The binder covers a basic, polar surface of a DUF2129 domain-containing protein from Bacillota, made up of loops and the neighbouring strands and helices. It is an antibody Fv with a heavy chain (HC) and a light chain (LC).

Target sequence: MDQRRIQVIVYTRKSSVQQKLSQFGHVVYVSKKMNYVCLYINEKQKDSIISKIKNLHGIQKIELGPEVLEAIK

Starting design: VH: QVQLQQSGAELVKPGASVKLSCKASGYTFTDDIMYWVKQRPGQGLEWIGEIAPEYEYTNFNEKFKSKATLTVDKSSSTAYMQLSSLTSEDSAVYYCTRYDDEAYWGQGTLVTVSA VL: DIQMTQSPASLSVSVGETVTITCRASENIEDELAWYQQKQGKSPQLLVYAASKLADGVPSRFSGSGSGTQYSLKINSLQSEDFGSYYCQHTFLVPGTFGGGTKLEIK

Predicted structure:
């Protein structure tokens, strides 16, 4: 069972978009001062999720963080 | 106070290019997406495209993808839109504006394409 | 692209009346809708964002409502300074398209 997660940092000033990002994964932090949201998404869905986020109005940048392996052990 | 000051009116010939400017002040220029809107006389508003100044990431309405080029100069807090291969259909007022929950519009630049 | 259908195209009403303008989106825009007022010869000005949130400095006689694909702008007790053109815009996906506009005429 593959439970790999990947960190995604979404830069947006738009608070309505920040609130909607939880529909794509587990939001762990929202920076109002630096205008980003940090969330973990399922790696198997990475390309689909990134494509959907990129198409939202108000996205300045998306950064991918390190992969996290949860269930292999 | 946020201000978006646009360049002056342009009278140009068909086939030429024009470069419009939008100087931002009163906020950190690289924090917000800048986008451009076209309005022909007596007609509605059309979204042209956007640029994220920090990363120079752009998105376009497909209708304008080959017509408009968006750039920025971070040191002068100025966004630019170049319109190429001008025709009479490009005669319009062009606005620059910021994102919608603190939307501030420039005063508009009139472009007139006339033989 | 999401299409925005705005109605009516024009209205002629008296000062003091209540006006409602509607916008229909071709698909769910998740409350990402803005309303603008444009007076003759001026830039558009934001009235409402996120479907129902009033922009700073906008009189409380303006209100927005709706969800999904159906949205409305309401002007209670119309004032003479309210005539002009009104536009909706979805701000959900790129490109953020505009409605066709509503021209509001007094009397």
């Amino acid at each position: 069972m593959d439970q790999r997660r990947i960190q995604v940092i979404v830069y947006t000033r738009k608070s309505s978009v920040q609130q909607k990002l939880s529909q794509f994964g587990h939001v762990v932090y929202v920076s109002k001062k630096m205008n980003y949201v940090c969330l973990y998404i399922n790696e198997k869905q990475k390309d689909s999720i990134i494509s959907k986020i990129k198409n939202l109005h108000g996205i300045q940048k998306i950064e991918l963080g390190p992969e996290v392996l949860e269930a292999i052990k | 106070q946020v201000q978006l000051q646009q360049s002056g009116a342009e009278l140009v010939k068909p086939g030429a290019s024009v470069k419009l400017s939008c100087k931002a002040s009163g906020y950190t220029f690289t924090d917000d997406i800048m986008y451009w809107v076209k309005q022909r006389p007596g007609q509605g508003l059309e979204w042209i495209g956007e640029i994220a100044p920090e990363y120079e990431y752009t998105n376009f309405n497909e209708k304008f993808k080959s017509k408009a080029t968006l750039t920025v100069d971070k040191s002068s807090s100025t966004a630019y839109m170049q319109l190429s291969s001008l025709t009479s259909e490009d005669s319009a007022v062009y606005y620059c504006t910021r994102y919608d929950d603190e939307a501030y519009w420039g005063q508009g630049t009139l472009v007139t394409v006339s033989a | 692209d999401i299409q925005m259908t705005q109605s009516p195209a024009s209205l002629s009403v008296s000062v003091g009346e209540t006006v409602t303008i509607t916008c229909r989106a071709s698909e769910n825009i998740e409350d990402e809708l803005a309303w603008y007022q444009q007076k003759q010869g001026k830039s558009p000005q934001l009235l409402v964002y996120a479907a129902s949130k009033l922009a700073d400095g906008v009189p409380s006689r303006f209100s927005g409502s709706g969800s999904g694909t159906q949205y409305s702008l309401k002007i209670n007790s119309l004032q003479s300074e309210d005539f002009g053109s009104y536009y909706c815009q979805h701000t959900f996906l790129v490109p953020g398209t505009f409605g066709g506009g509503t021209k509001l005429e007094i009397k």

Numbering is sequential along each chain, and residues without an HC or LC label belong to the target. All structures are models, and every effect on binding comes from a computed interface score, not from experiment.

At the start, the HC loops meet Arg13 and the stretch from Gly58 to Lys61. The LC reaches Lys14, Ser16 and Lys20, and its CDR3 backbone hydrogen-bonds to the loop side of the site at Asn55 and His57.

The first design, with threonine in place of HC Ile33 and isoleucine in place of LC Val94, is predicted to improve binding. The threonine only grazes Gln60, where isoleucine lay against Gly58, Ile59 and Gln60. LC Ile94 keeps valine's backbone hydrogen bond to Asn55 and its contact with His57, and now also packs against Asn55. Nearby, HC Tyr55 gains Tyr11 and HC Tyr57 gains Gln60. Neither substitution can be credited alone, and both enter the running best.

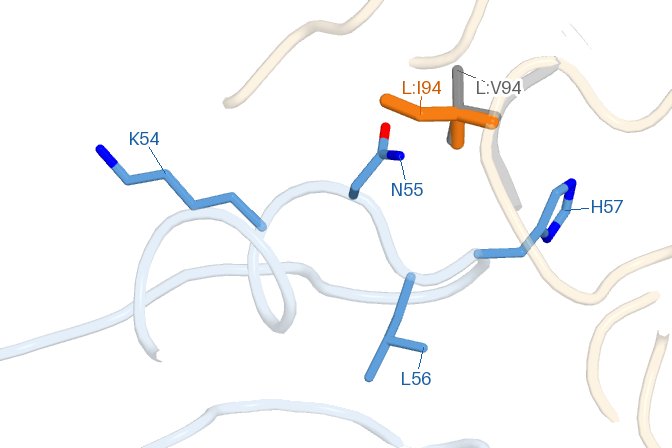
Isoleucine in place of LC Val94 beside Asn55 and His57, with the old side chain gray, the new one orange and target residues blue. The close-ups each come from a single predicted structure, whose polar contacts are dashed; the text follows the consensus of the predictions, so the two can differ.

Glutamine in place of HC Asp100, with tryptophan in place of HC Asp101, is predicted to impair binding severely. HC Asp100 was peripheral, but HC Asp101 formed a salt bridge with Arg13, and neither replacement holds a stable contact. HC Tyr99 gains Lys14, while the bridge from HC Asp32 to Arg13 and a hydrogen bond from LC Thr91 to Lys14 disappear. Removing negative charge beside this basic loop is a plausible cause.

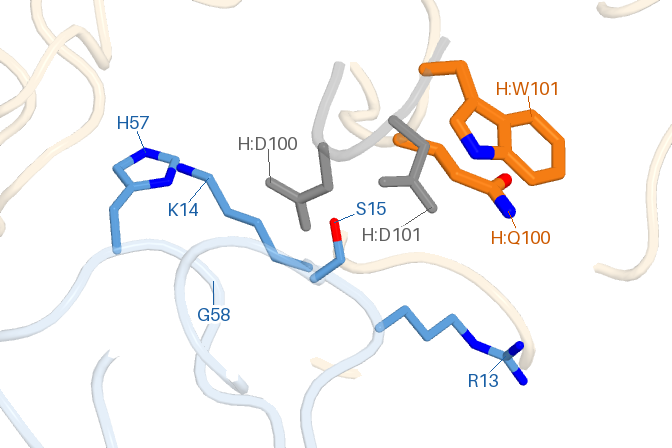
Glutamine and tryptophan in place of HC Asp100 and Asp101, near Arg13, Lys14 and His57.

Tyrosine in place of HC Asp32 is predicted to be advantageous. It trades a salt bridge with Arg13 for a hydrogen bond and still packs against that residue. An aromatic ring offers arginine's flat guanidinium group a broad surface, which may outweigh the lost charge. Elsewhere, HC Tyr57 gains Lys61 and LC Glu32 stops packing against Lys20. The substitution is carried forward.

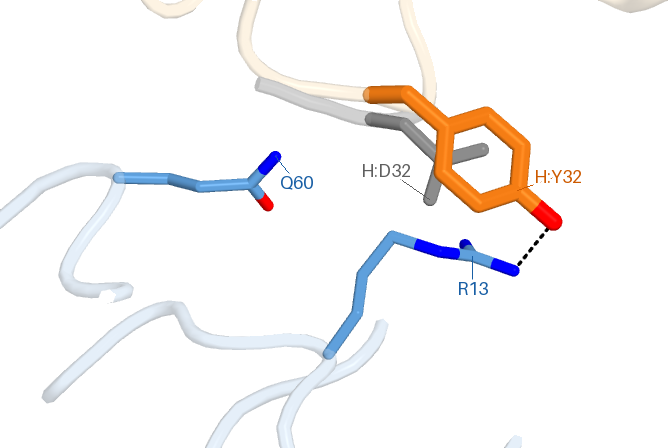
Tyrosine in place of HC Asp32, with Arg13 and Gln60.

Leucine in place of HC Tyr57 is predicted to be tolerated, with essentially no change. The tyrosine in CDR2 spans Ile59, Gln60 and Lys61, whereas leucine reaches only Lys61, so the ring's wider coverage appears to add little. The running best keeps tyrosine.

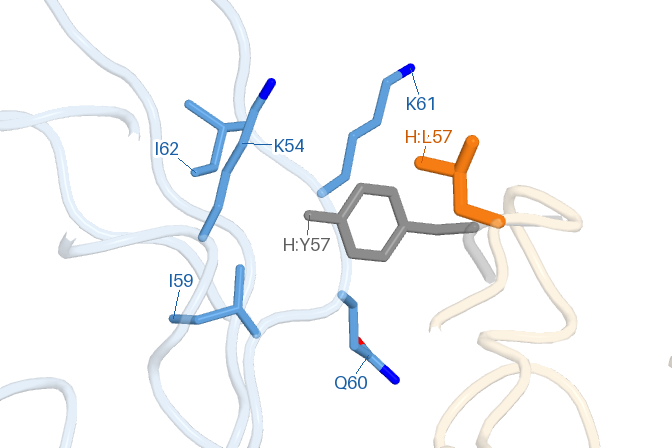
Leucine in place of HC Tyr57, beside Ile59, Gln60 and Lys61.

A design with valine in place of HC Tyr55 and aspartate in place of LC Glu32 is expected to be a much weaker binder. Aspartate preserves the salt bridges to Lys14 and Lys20 and the hydrogen bond to Ser16. Valine, however, retains only Lys61, giving up Tyr11 and Gln60. HC Tyr57 also leaves Gln60 and Lys61, and HC Thr33 loses the hydrogen bond it makes to Gln60 in the running best. This pattern implicates the missing ring, although that substitution is not isolated.

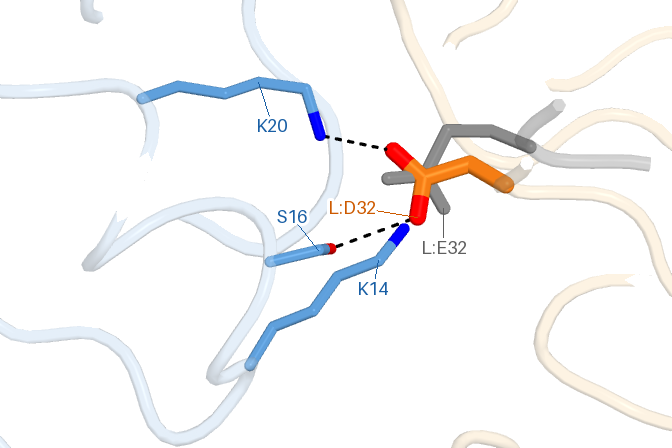
Aspartate in place of LC Glu32, facing Lys14, Ser16 and Lys20.

Serine in place of HC Glu50, combined with alanine in place of LC Gly96, is superior by the score. The glutamate only brushed Ile59, and serine makes no lasting contact. Alanine's methyl group rests against His57, which glycine scarcely reached. The gain could come from filling that small gap, from removing an acid with no partner on the target, or from both. The pair joins the running best.

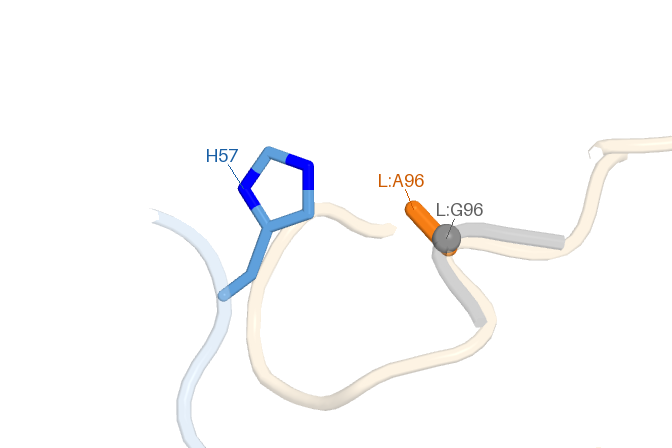
Alanine in place of LC Gly96, next to His57.

With phenylalanine in place of HC Tyr35 and tyrosine in place of LC Glu32, the design is inferior by the score. HC Phe35 still lies against His57. LC Tyr32 packs against Lys14 and Ser16 and keeps the hydrogen bond to Ser16, but cannot form salt bridges. HC Asp31 gains a bridge to Arg13, while LC Glu30 loses packing with Lys20 and LC Ile94 with His57. Disturbance by the bulky new ring or removal of the HC hydroxyl could be responsible.

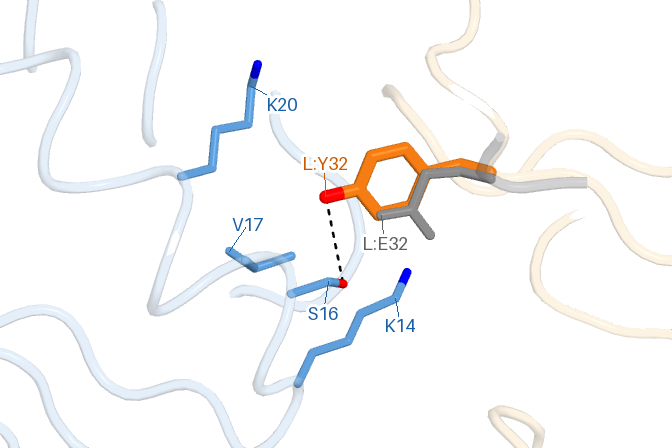
Tyrosine in place of LC Glu32, near Lys14, Ser16 and Lys20.

Asparagine in place of HC Asp31, with isoleucine in place of HC Tyr32, is predicted to be very damaging. The asparagine keeps the backbone hydrogen bond to Gln60 and adds hydrogen bonding to Arg13. Isoleucine only skims Arg13, against which tyrosine packed, and HC Tyr99 loses its hydrogen bond to His57. The new polar contacts apparently cannot make up for removing both a ring and a charge beside the arginine.

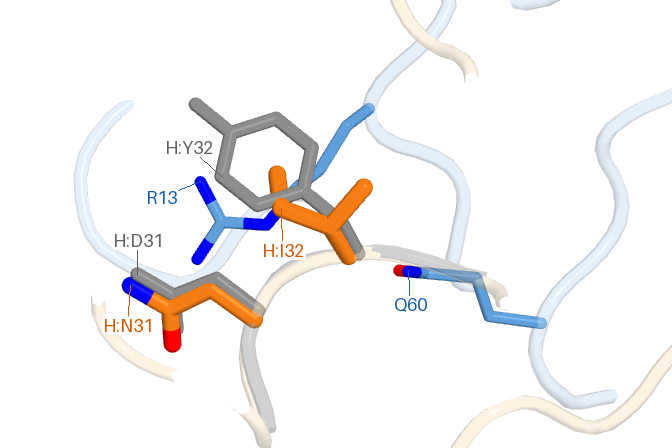
Asparagine and isoleucine in place of HC Asp31 and Tyr32, with Arg13 and Gln60.

Leucine in place of LC Ala96 is predicted to impair binding greatly. Both side chains contact His57, but the surroundings rearrange. His57 hydrogen-bonds to HC Tyr35 and the LC Thr91 backbone instead of HC Tyr99. HC Asp31 gains a salt bridge to Arg13, while HC Tyr32 leaves Arg13 and HC Thr33 loses its bond to Gln60. Such widespread change from one substitution suggests that leucine overfills the space beside the histidine.

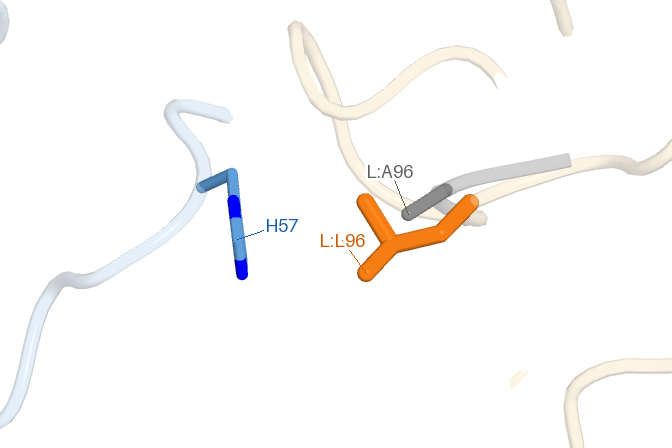
Leucine in place of LC Ala96, beside His57.

A design with isoleucine back in place of HC Thr33 and methionine in place of LC Leu93 is expected to be a weaker binder. Isoleucine packs against Gly58 and Gln60 but lacks the hydroxyl for threonine's hydrogen bond to Gln60. The flexible methionine touches Asn55 and Leu56 only lightly, where leucine sat firmly. Either loss could explain the decline.

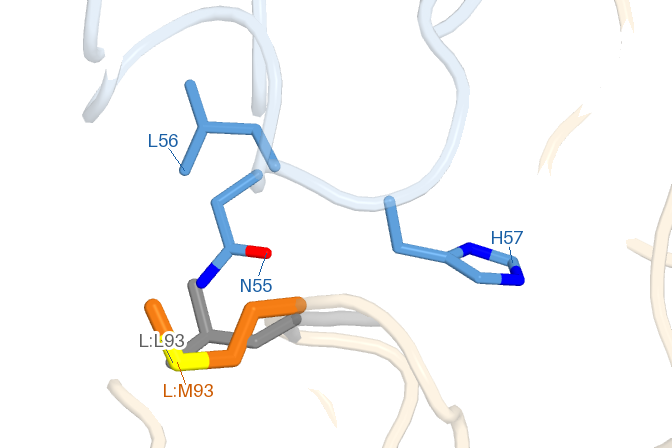
Methionine in place of LC Leu93, near Asn55, Leu56 and His57.

Lysine in place of HC Tyr99 is predicted to be damaging. This CDR3 tyrosine both packs against His57 and hydrogen-bonds to it, whereas lysine finds no stable partner and brings positive charge to an already basic surface. New contacts from HC Trp47 to His57 and from HC Asp31 to Arg13 do not appear to compensate.

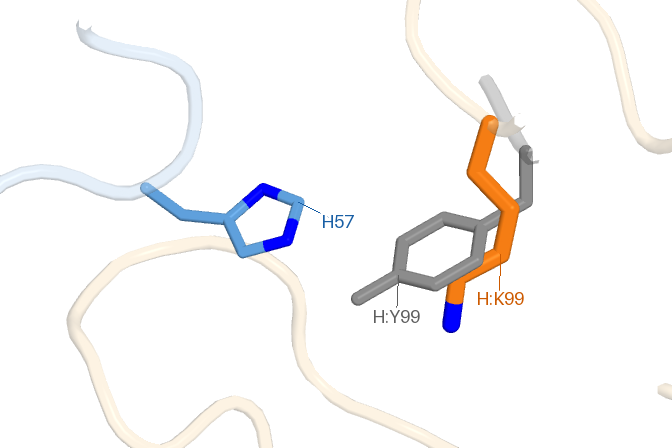
Lysine in place of HC Tyr99, with His57.

Glutamate in place of HC Asp100, with alanine in place of LC Glu32, is about level with the running best by the score and is not retained. Either HC acid only grazes Lys14. Alanine gives up the salt bridges to Lys14 and Lys20 and the hydrogen bond to Ser16, and LC Glu30 stops packing against Lys20. The contacts do not explain so neutral a result. Unless the HC change offsets the loss, these bridges contribute little, which argues against blaming their absence for the decline with LC Tyr32.

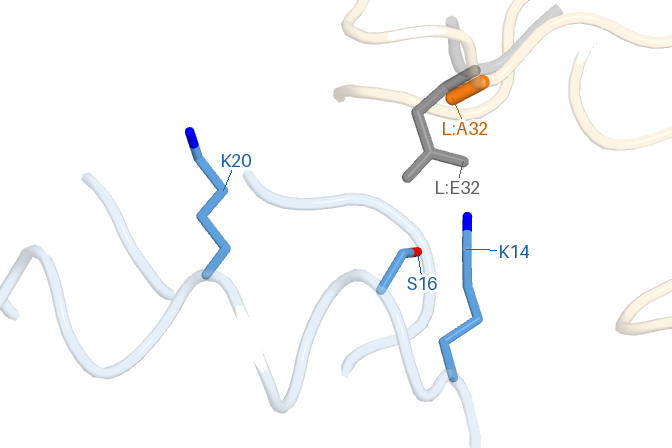
Alanine in place of LC Glu32, opposite Lys14, Ser16 and Lys20.

Leucine in place of LC Ile94 is predicted to leave binding about unchanged. Both isomers pack against Asn55 and His57, and the hydrogen bond to Asn55 runs between backbones, so the branching of the side chain seems to matter little. Isoleucine stays in the running best.

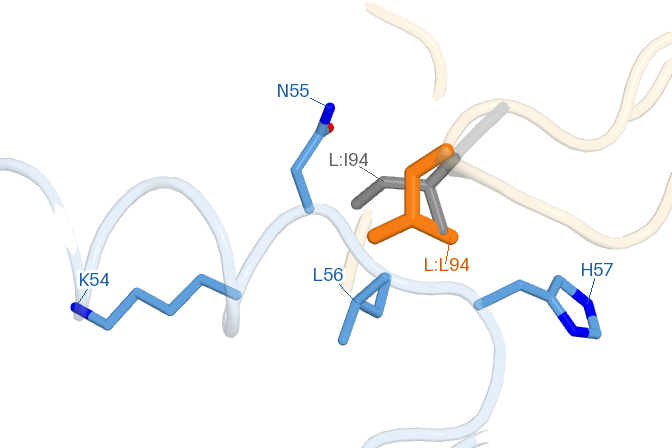
Leucine in place of LC Ile94, beside Asn55 and His57.

Tryptophan in place of HC Asp100, together with serine in place of LC Ala96, is far inferior by the score. Tryptophan adds packing against Arg13 and Lys14 but removes a negative charge near them, while serine makes only slight contact with His57. The added surface evidently does not rescue the design, and the cost cannot be divided between the two sites.

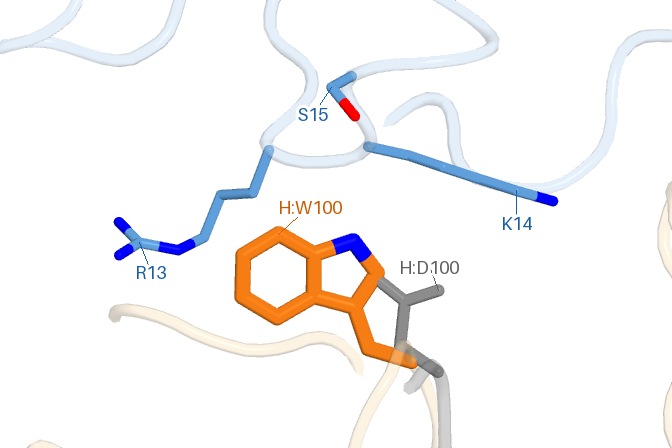
Tryptophan in place of HC Asp100, against Arg13 and Lys14.

Arginine in place of HC Asn59, with phenylalanine in place of HC Tyr99, is predicted to impair binding. Arginine packs against Lys54 and hydrogen-bonds to its backbone, where asparagine hardly reached. Phenylalanine keeps the ring against His57 but loses the hydrogen bond. HC Trp47 gains His57, and LC Glu30 loses its salt bridge to Lys20. The missing hydroxyl would fit the result with HC Lys99, though the added positive charge may also contribute.

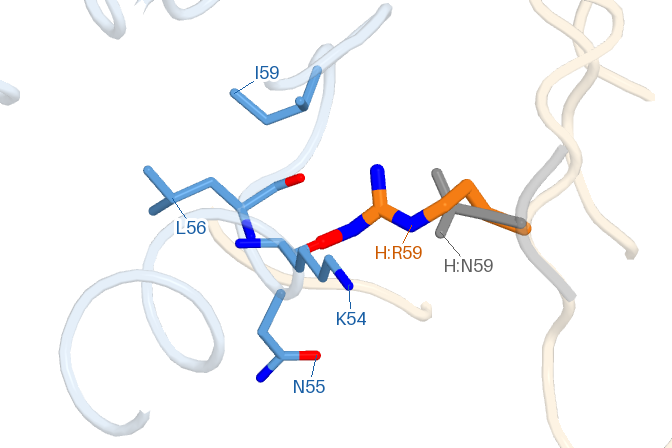
Arginine in place of HC Asn59, near Lys54 and Ile59.

The best design overall carries HC Tyr32, Thr33 and Ser50 with LC Ile94 and Ala96. Its interface is modelled with confidence, and it is expected to be a much stronger binder than the starting design.

Best design: VH: QVQLQQSGAELVKPGASVKLSCKASGYTFTDYTMYWVKQRPGQGLEWIGSIAPEYEYTNFNEKFKSKATLTVDKSSSTAYMQLSSLTSEDSAVYYCTRYDDEAYWGQGTLVTVSA VL: DIQMTQSPASLSVSVGETVTITCRASENIEDELAWYQQKQGKSPQLLVYAASKLADGVPSRFSGSGSGTQYSLKINSLQSEDFGSYYCQHTFLIPATFGGGTKLEIK

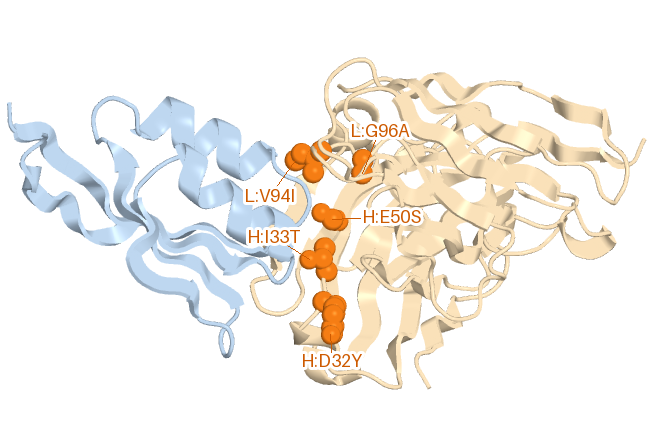
The whole final complex, with the target pale blue, the binder pale orange and side chains that differ from the start as orange spheres.

Against this target, the predictions favor a close fit around His57, with tyrosine at HC 99 supplying a ring and a hydroxyl, and a small side chain, alanine, at LC 96. Beside them, the LC CDR3 backbone pairs with Asn55 and His57, with leucine at LC 93 and either isoleucine or leucine at LC 94. At Arg13 they favor tyrosine over aspartate at HC 32. On less direct evidence, they favor threonine at HC 33 and tyrosine at HC 55 around Gln60, serine at HC 50, and acids at HC 31, 100 and 101. HC 57 accepts leucine, and the salt bridges of LC 32 may be dispensable. The predictions disfavor crowding His57, and designs that strip acids from HC CDR3 or add positive charge to the binding surface also fare worse, even when they gain contacts.